A tyrosine stands out from one of the strands of our target, a thioesterase domain-containing protein. Around it lie hydrophobic side chains, a glutamate, a lysine and a short loop, and across this surface rests a helical minibinder of 68 residues.

The target sequence: MLNSKKIPVKMLSQDAFSSWLGIKILEVEKGRCKVAMTVRKEMLNSMNKAHGGISYSLADTAFGFAANTHGKFAVSIETSINHIEALNEGDYLIAESVIEKVGNKLGFNIVEVKRGDELVALFKGVVYRTNKDWE

The starting binder: MPTVDEIRTARDLVALARQLGLDEAADDVLDRFGPLDDDPDLSPAEREAPAAWMRRIMRGIIVVEAQQ

All structures and outcomes here are computed predictions, and none is a measurement.

The tyrosine is target Y128, met by I61, V64 and E65 from the binder's third helix. Earlier in that helix, W53 and R56 meet target E78, while I57 rests on target F108 and V126. From the binder's second helix, D31, R32 and F33 face target K101 and F108, and E24 and D28 face the target's G103 to L106 stretch. Replacements are always in the binder, and each candidate is built on and compared with the reference, meaning the best design so far.

The first candidate is D28Y/V64I, and its predicted effect is much weaker binding. In the reference, D28 hydrogen-bonds to the backbone of target N104, K105 and L106, and V64 lies against target V75 and Y128. A small carboxylate suits a cluster of backbone NH groups, and a bulky tyrosine probably cannot substitute. The candidate has no reliable placement on the target, however, and isoleucine may share the blame.

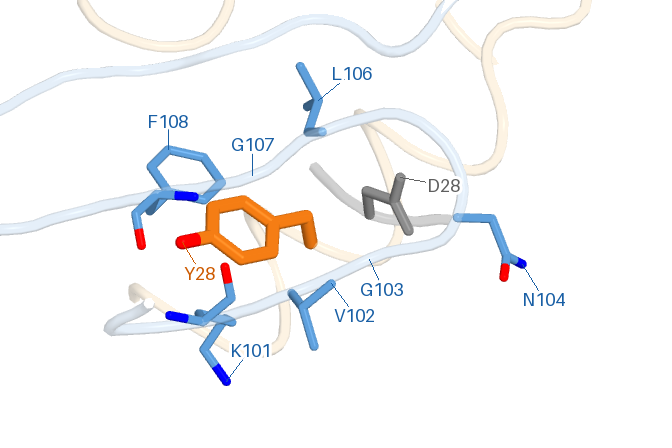
D28Y overlaid on the earlier pose near target G103, N104 and L106, with the old side chain gray, the new one orange and target residues blue. Each close-up shows one of several predicted models, with close polar atoms joined by dashes; the discussion ignores those that don't recur across predictions.

The binder bearing I57V/G60Y/I61W is predicted to fall far below the reference. All three positions lie on the third helix: I57 covers target F108 and V126, G60 grazes I77, and I61 covers L106 and Y128. No trustworthy pose emerges. Two large rings may simply be too much for a closely fitted helix face.

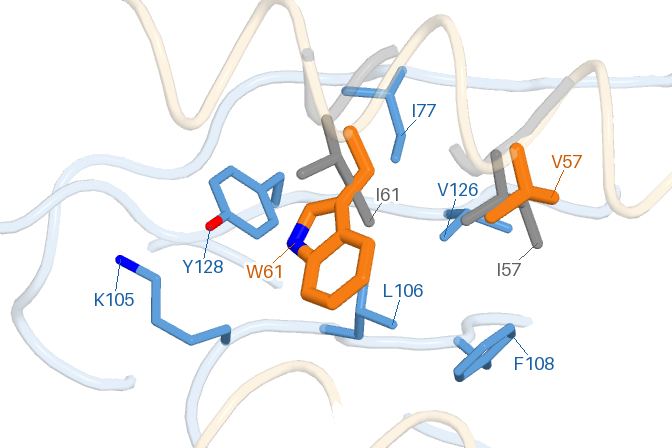
I57V and I61W overlaid on the earlier pose, with target L106, F108, V126 and Y128.

In the model, R32E/V63R appears to leave the binder better at binding the target. R32 lay against target K101, like charge beside like charge, whereas E32 forms a salt bridge with it and still touches F108. V63 had no lasting contact, but the longer R63 hydrogen-bonds to the backbone of target S76. Either new interaction could account for the gain, which comes even though binder I57 loses touch with F108. This candidate becomes the reference.

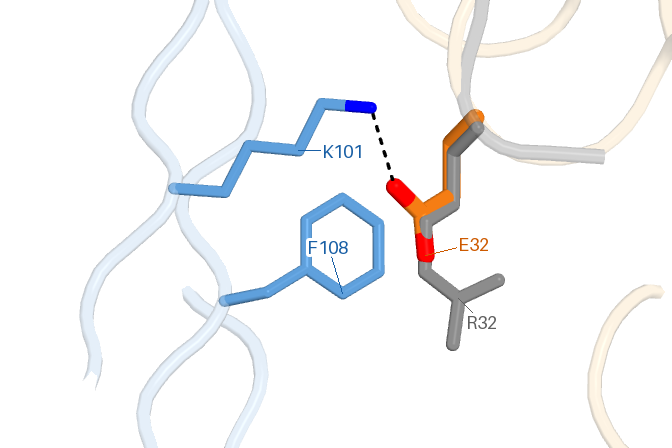
R32E with target K101 and F108.

Under L22F/E24N, interaction with the target is expected to be strongly disfavoured. L22, in a binder loop, only brushes target Y128, and F22 finds no regular partner. N24 lies against target N104 and K105, as E24 did. Losing a negative charge near a lysine might matter, but these small contact changes do not explain so large a drop.

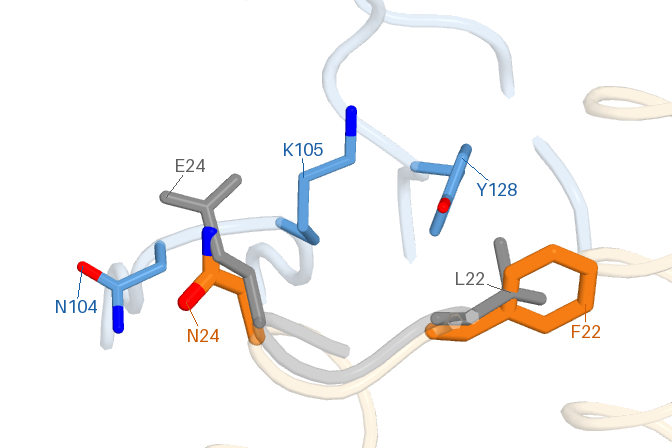
E24N and L22F with target N104, K105 and Y128.

For D31E/R56E/E65M, the computed effect is that binding gets much weaker. E31 fails to keep the salt bridge from D31 to target K101. E56 puts an acid where arginine paired with target E78, and now hardly reaches it. M65 gives up both the hydrogen bond and the packing that E65 had with target Y128. With polar links lost all across the site, we cannot apportion the damage.

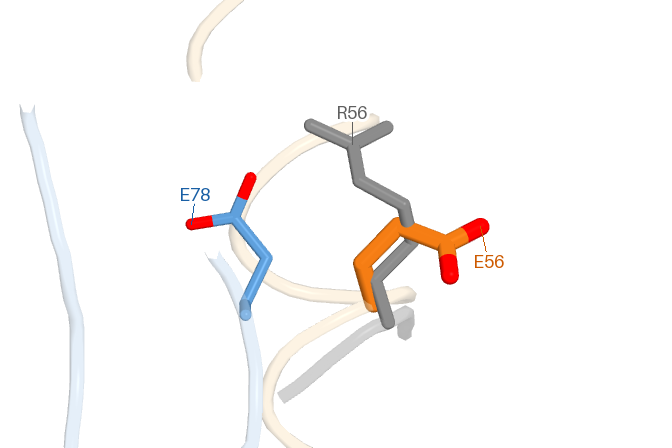
R56E with target E78.

The binder carrying E24K/E32D underperforms the reference by a wide predicted margin. K24 brings a positive charge to a position next to target K105. D32 keeps the charge of E32, but is one carbon shorter and may reach target K101 and F108 less well. Both ideas remain inferences, since the model cannot place this candidate with confidence.

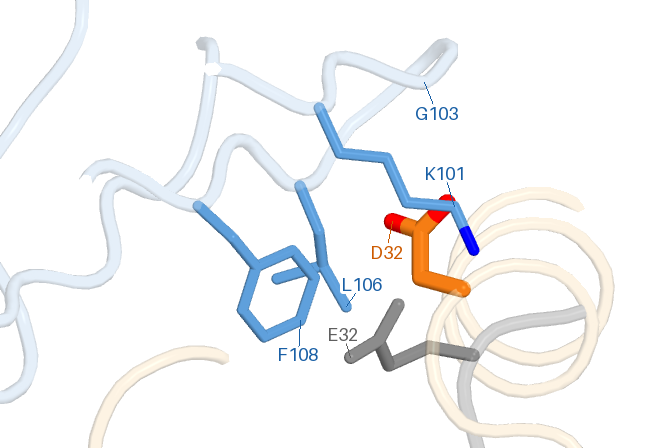
E32D overlaid on the earlier pose, with target K101 and F108.

Modelling suggests that D28N/I57L leaves the binder far worse at binding, with no dependable pose. Both replacements look mild. Yet asparagine trades one of the oxygens D28 offers the target's N104 to L106 backbone for an NH2 group, and removes the charge. Leucine shifts the branch point of I57, which sits on target V126. Either could upset a precise fit.

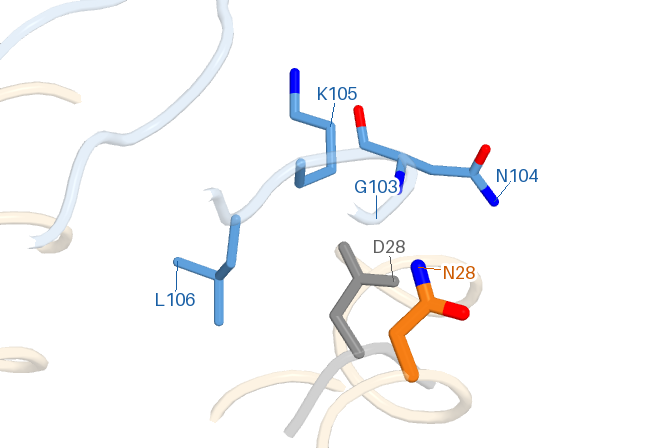
D28N overlaid on the earlier pose, with target G103, N104, K105 and L106.

With I57L/G60V, the interaction is predicted to be heavily disfavoured, and again the binder finds no convincing placement. Leucine recurs at the position facing target V126, while valine adds a branched side chain where glycine skims target I77. Crowding is plausible, but I57L is shared with the previous candidate and could be contributing to both results.

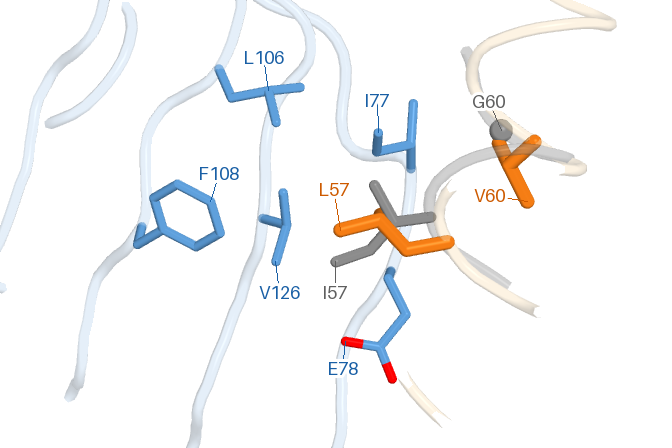
I57L and G60V with target I77, F108 and V126.

The expected effect of A25R/G60M is a steep fall in binding. A25 lightly touches target K105, L106 and Y128, just as G60 does I77. The new contacts are unknown because the pose is uncertain. Notice, though, that a tiny residue with little contact may mark a place where the two proteins leave no room for a long side chain.

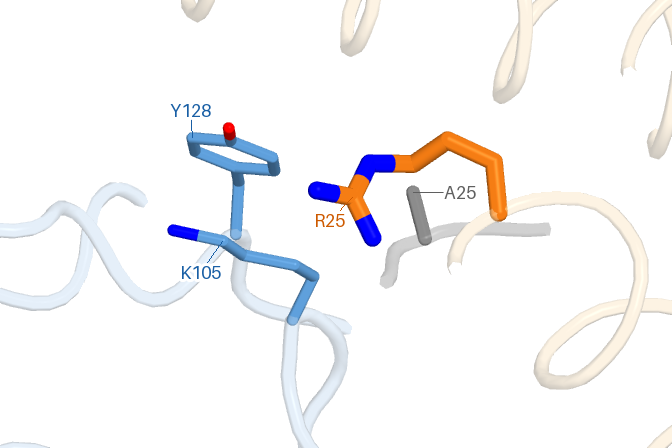
A25R with target K105 and Y128.

The P50D/W53R binder is predicted to outperform the reference. W53 hydrogen-bonded to target E78 and spread over F108 and V126. R53 gives up that hydrophobic cover for a salt bridge with E78, which binder R56 also engages. Elsewhere, binder I57 now touches E78, Q68 hydrogen-bonds to the backbone of target N131, and E24 slips off K105. Charge pairing is an attractive explanation, although D50, which like the proline stays clear of the target, may help by favouring the helix. Both replacements are carried forward.

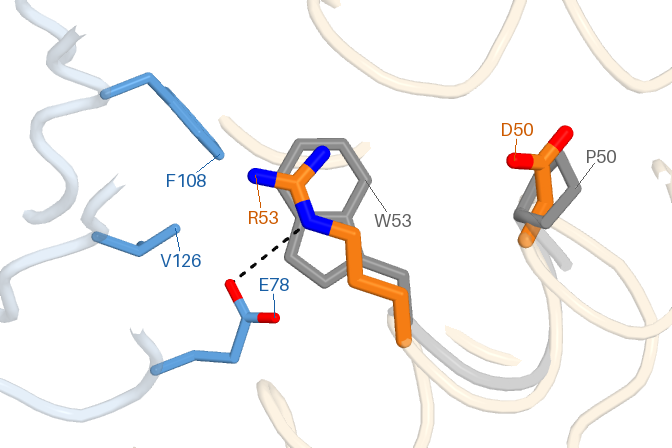
W53R and P50D with target E78, F108 and V126.

In the model, E24Q/E65D leaves the binder about as good at binding as before. Q24 still lies against target N104 and also reaches K105. D65, though shorter than glutamate, keeps both the hydrogen bond and the packing with target Y128. This suggests that position 24 can do without its charge and that either acid can serve at 65. The reference stays.

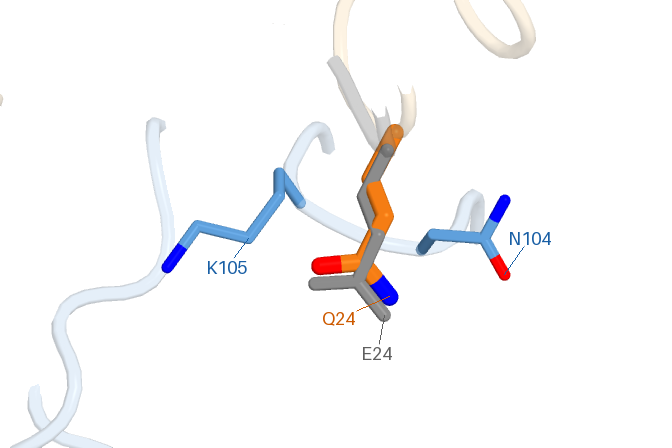
E24Q with target N104 and K105.

Under E32H/R53Y, the computed interaction is essentially unaffected. H32 turns the salt bridge with target K101 into a hydrogen bond and stays on F108. Y53 lies against target E78 but has no charge to pair with it. Meanwhile binder A25 settles onto target Y128, and I57 onto I77. The extra packing may offset the lost salt bridges, so neither bridge looks indispensable. We keep the reference.

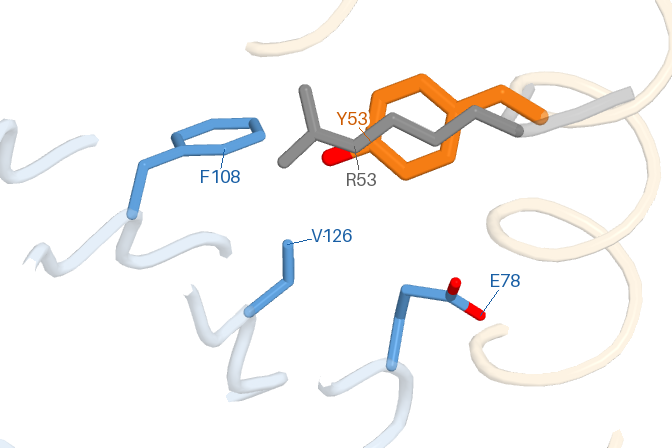
R53Y with target E78, F108 and V126.

The predicted effect of L13M/E32K/P35D is that binding gets stronger. K32 abandons the salt bridge to target K101 and simply lies along K101 and F108. Positions 13 and 35, in the first and second helices, have no persistent target contact before or after. The contacts do not explain the gain, which might come from changes within the binder itself. They do suggest that reaching F108 matters more at position 32 than charge. This is the new reference.

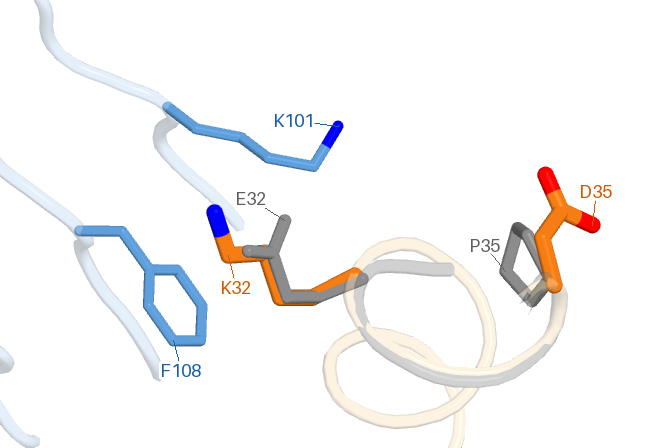
E32K and P35D with target K101 and F108.

The binder bearing D28H/V29I trails the reference badly in the prediction. H28 keeps the backbone hydrogen bonds to target N104, K105 and L106 and packs more broadly along that stretch, and binder E24 gains a hydrogen bond to N104. I29, like valine, only skims target L106. The contacts alone would never suggest this outcome. Perhaps a ring cannot match a compact carboxylate here, or the larger I29 strains the binder.

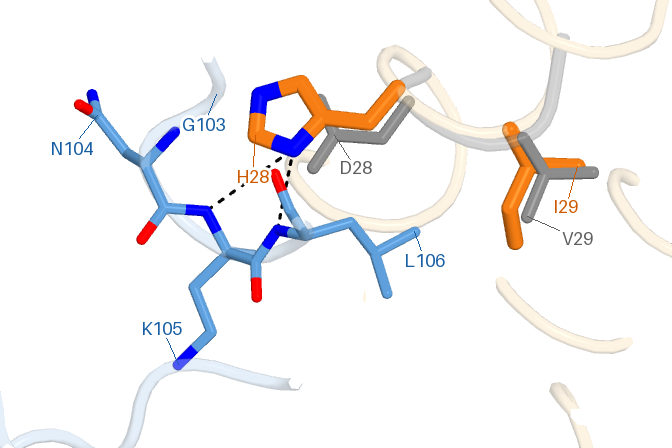
D28H and V29I with target G103, N104, K105 and L106.

As modelled, K32L/F33W makes the binder worse at binding. L32 touches target K101 and L106 but no longer F108, and W33 loses the hold that F33 had on the same ring. Binder D31 also loses its salt bridge to K101. Both replacements are hydrophobic, yet together they uncover a hydrophobic target residue, so shape probably counts for more than greasiness.

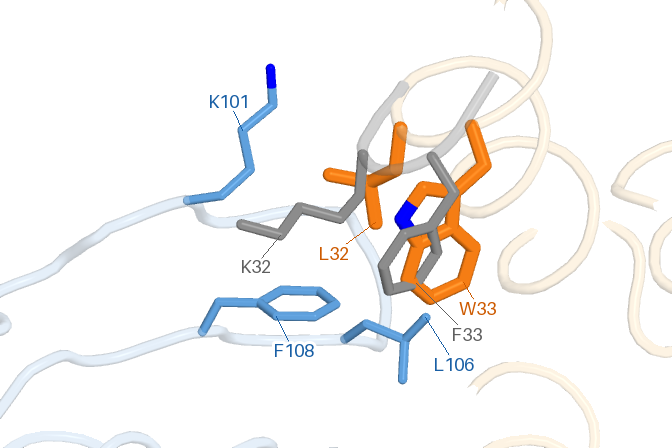
K32L and F33W with target K101, L106 and F108.

With P44D/D50P/R53T, the interaction is expected to be disfavoured. Positions 44 and 50 stay off the target in both designs. Threonine appears too short to reach target E78, which tryptophan, arginine and tyrosine all touch from position 53. That loss is the visible cause to suspect, though moving prolines in the third helix could also contribute.

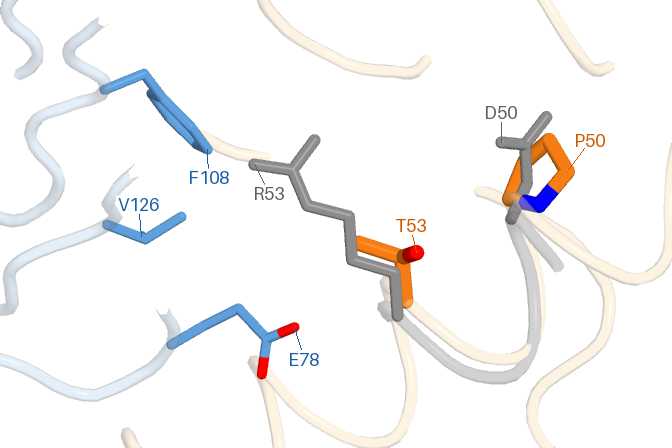
R53T and D50P with target E78, F108 and V126.

For I57M/Q68I, the predicted effect is weaker binding. M57 keeps the contacts with target E78 and V126 and adds F108, and binder R63 regains a hydrogen bond to the S76 backbone that had lapsed in the reference. At the binder's tip, I68 loses the hydrogen bond to the target N131 backbone and scarcely meets T130. That loss, or the flexibility of methionine, may outweigh the additions.

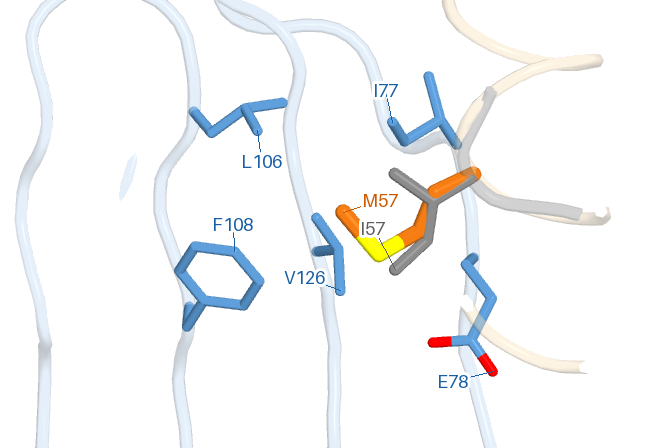
I57M with target E78, F108 and V126.

The L22I/D31E/V64Q binder is computed to underperform the reference. I22 loses the faint touch of L22 on target Y128, while E31 keeps the salt bridge to K101. Q64 still meets target V75 and Y128, but brings a polar amide to a spot that valine suited. Binder E24 picks up target K105, but I61 lifts off Y128 and Q68 lets go of T130 and N131. The end of the third helix seems to have been displaced, plausibly by Q64.

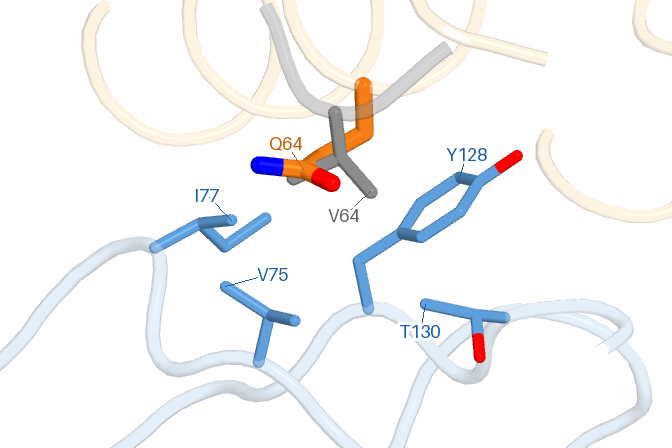
V64Q with target V75, Y128 and T130.

The best design overall is therefore the one produced by L13M/E32K/P35D. Relative to the start it carries L13M/R32K/P35D/P50D/W53R/V63R, and it is predicted to bind far better, with a confidently modelled interface.

The final sequence: MPTVDEIRTARDMVALARQLGLDEAADDVLDKFGDLDDDPDLSPAEREADAARMRRIMRGIIRVEAQQ

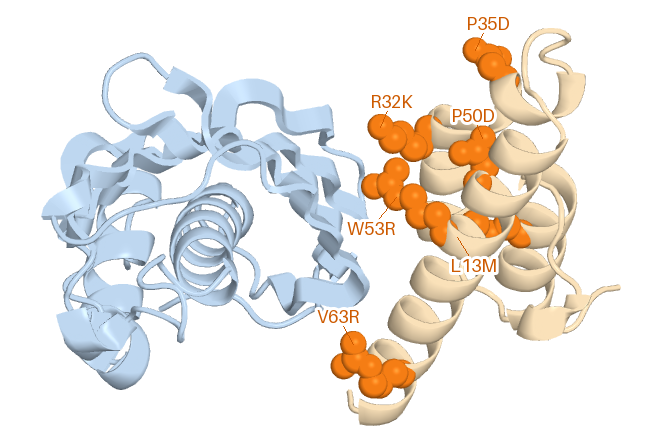
The final complex, with the target pale blue, the binder pale orange and side chains that differ from the start as orange spheres.

What does this target want? Since replacements came in groups, the answer rests on patterns. The predictions favour aspartate at binder position 28, against the backbone of target N104 to L106, and an acid at 31 for target K101. They favour covering target F108 with F33 and a long side chain at 32, of either charge. For target E78 they favour arginines at 53 and 56, although tyrosine at 53 appears tolerable.

Along the rest of the third helix, the predictions favour branched hydrophobic residues: I57 on target V126, I61 on L106 and Y128, and V64 on V75 and Y128. An acid at 65 to hydrogen-bond with Y128, and Q68 reaching T130 and N131, complete the interface. The predictions argue against replacing D28, adding bulk at A25, G60 or I61, putting a short side chain at 53 or an acid at 56, and making position 64 polar.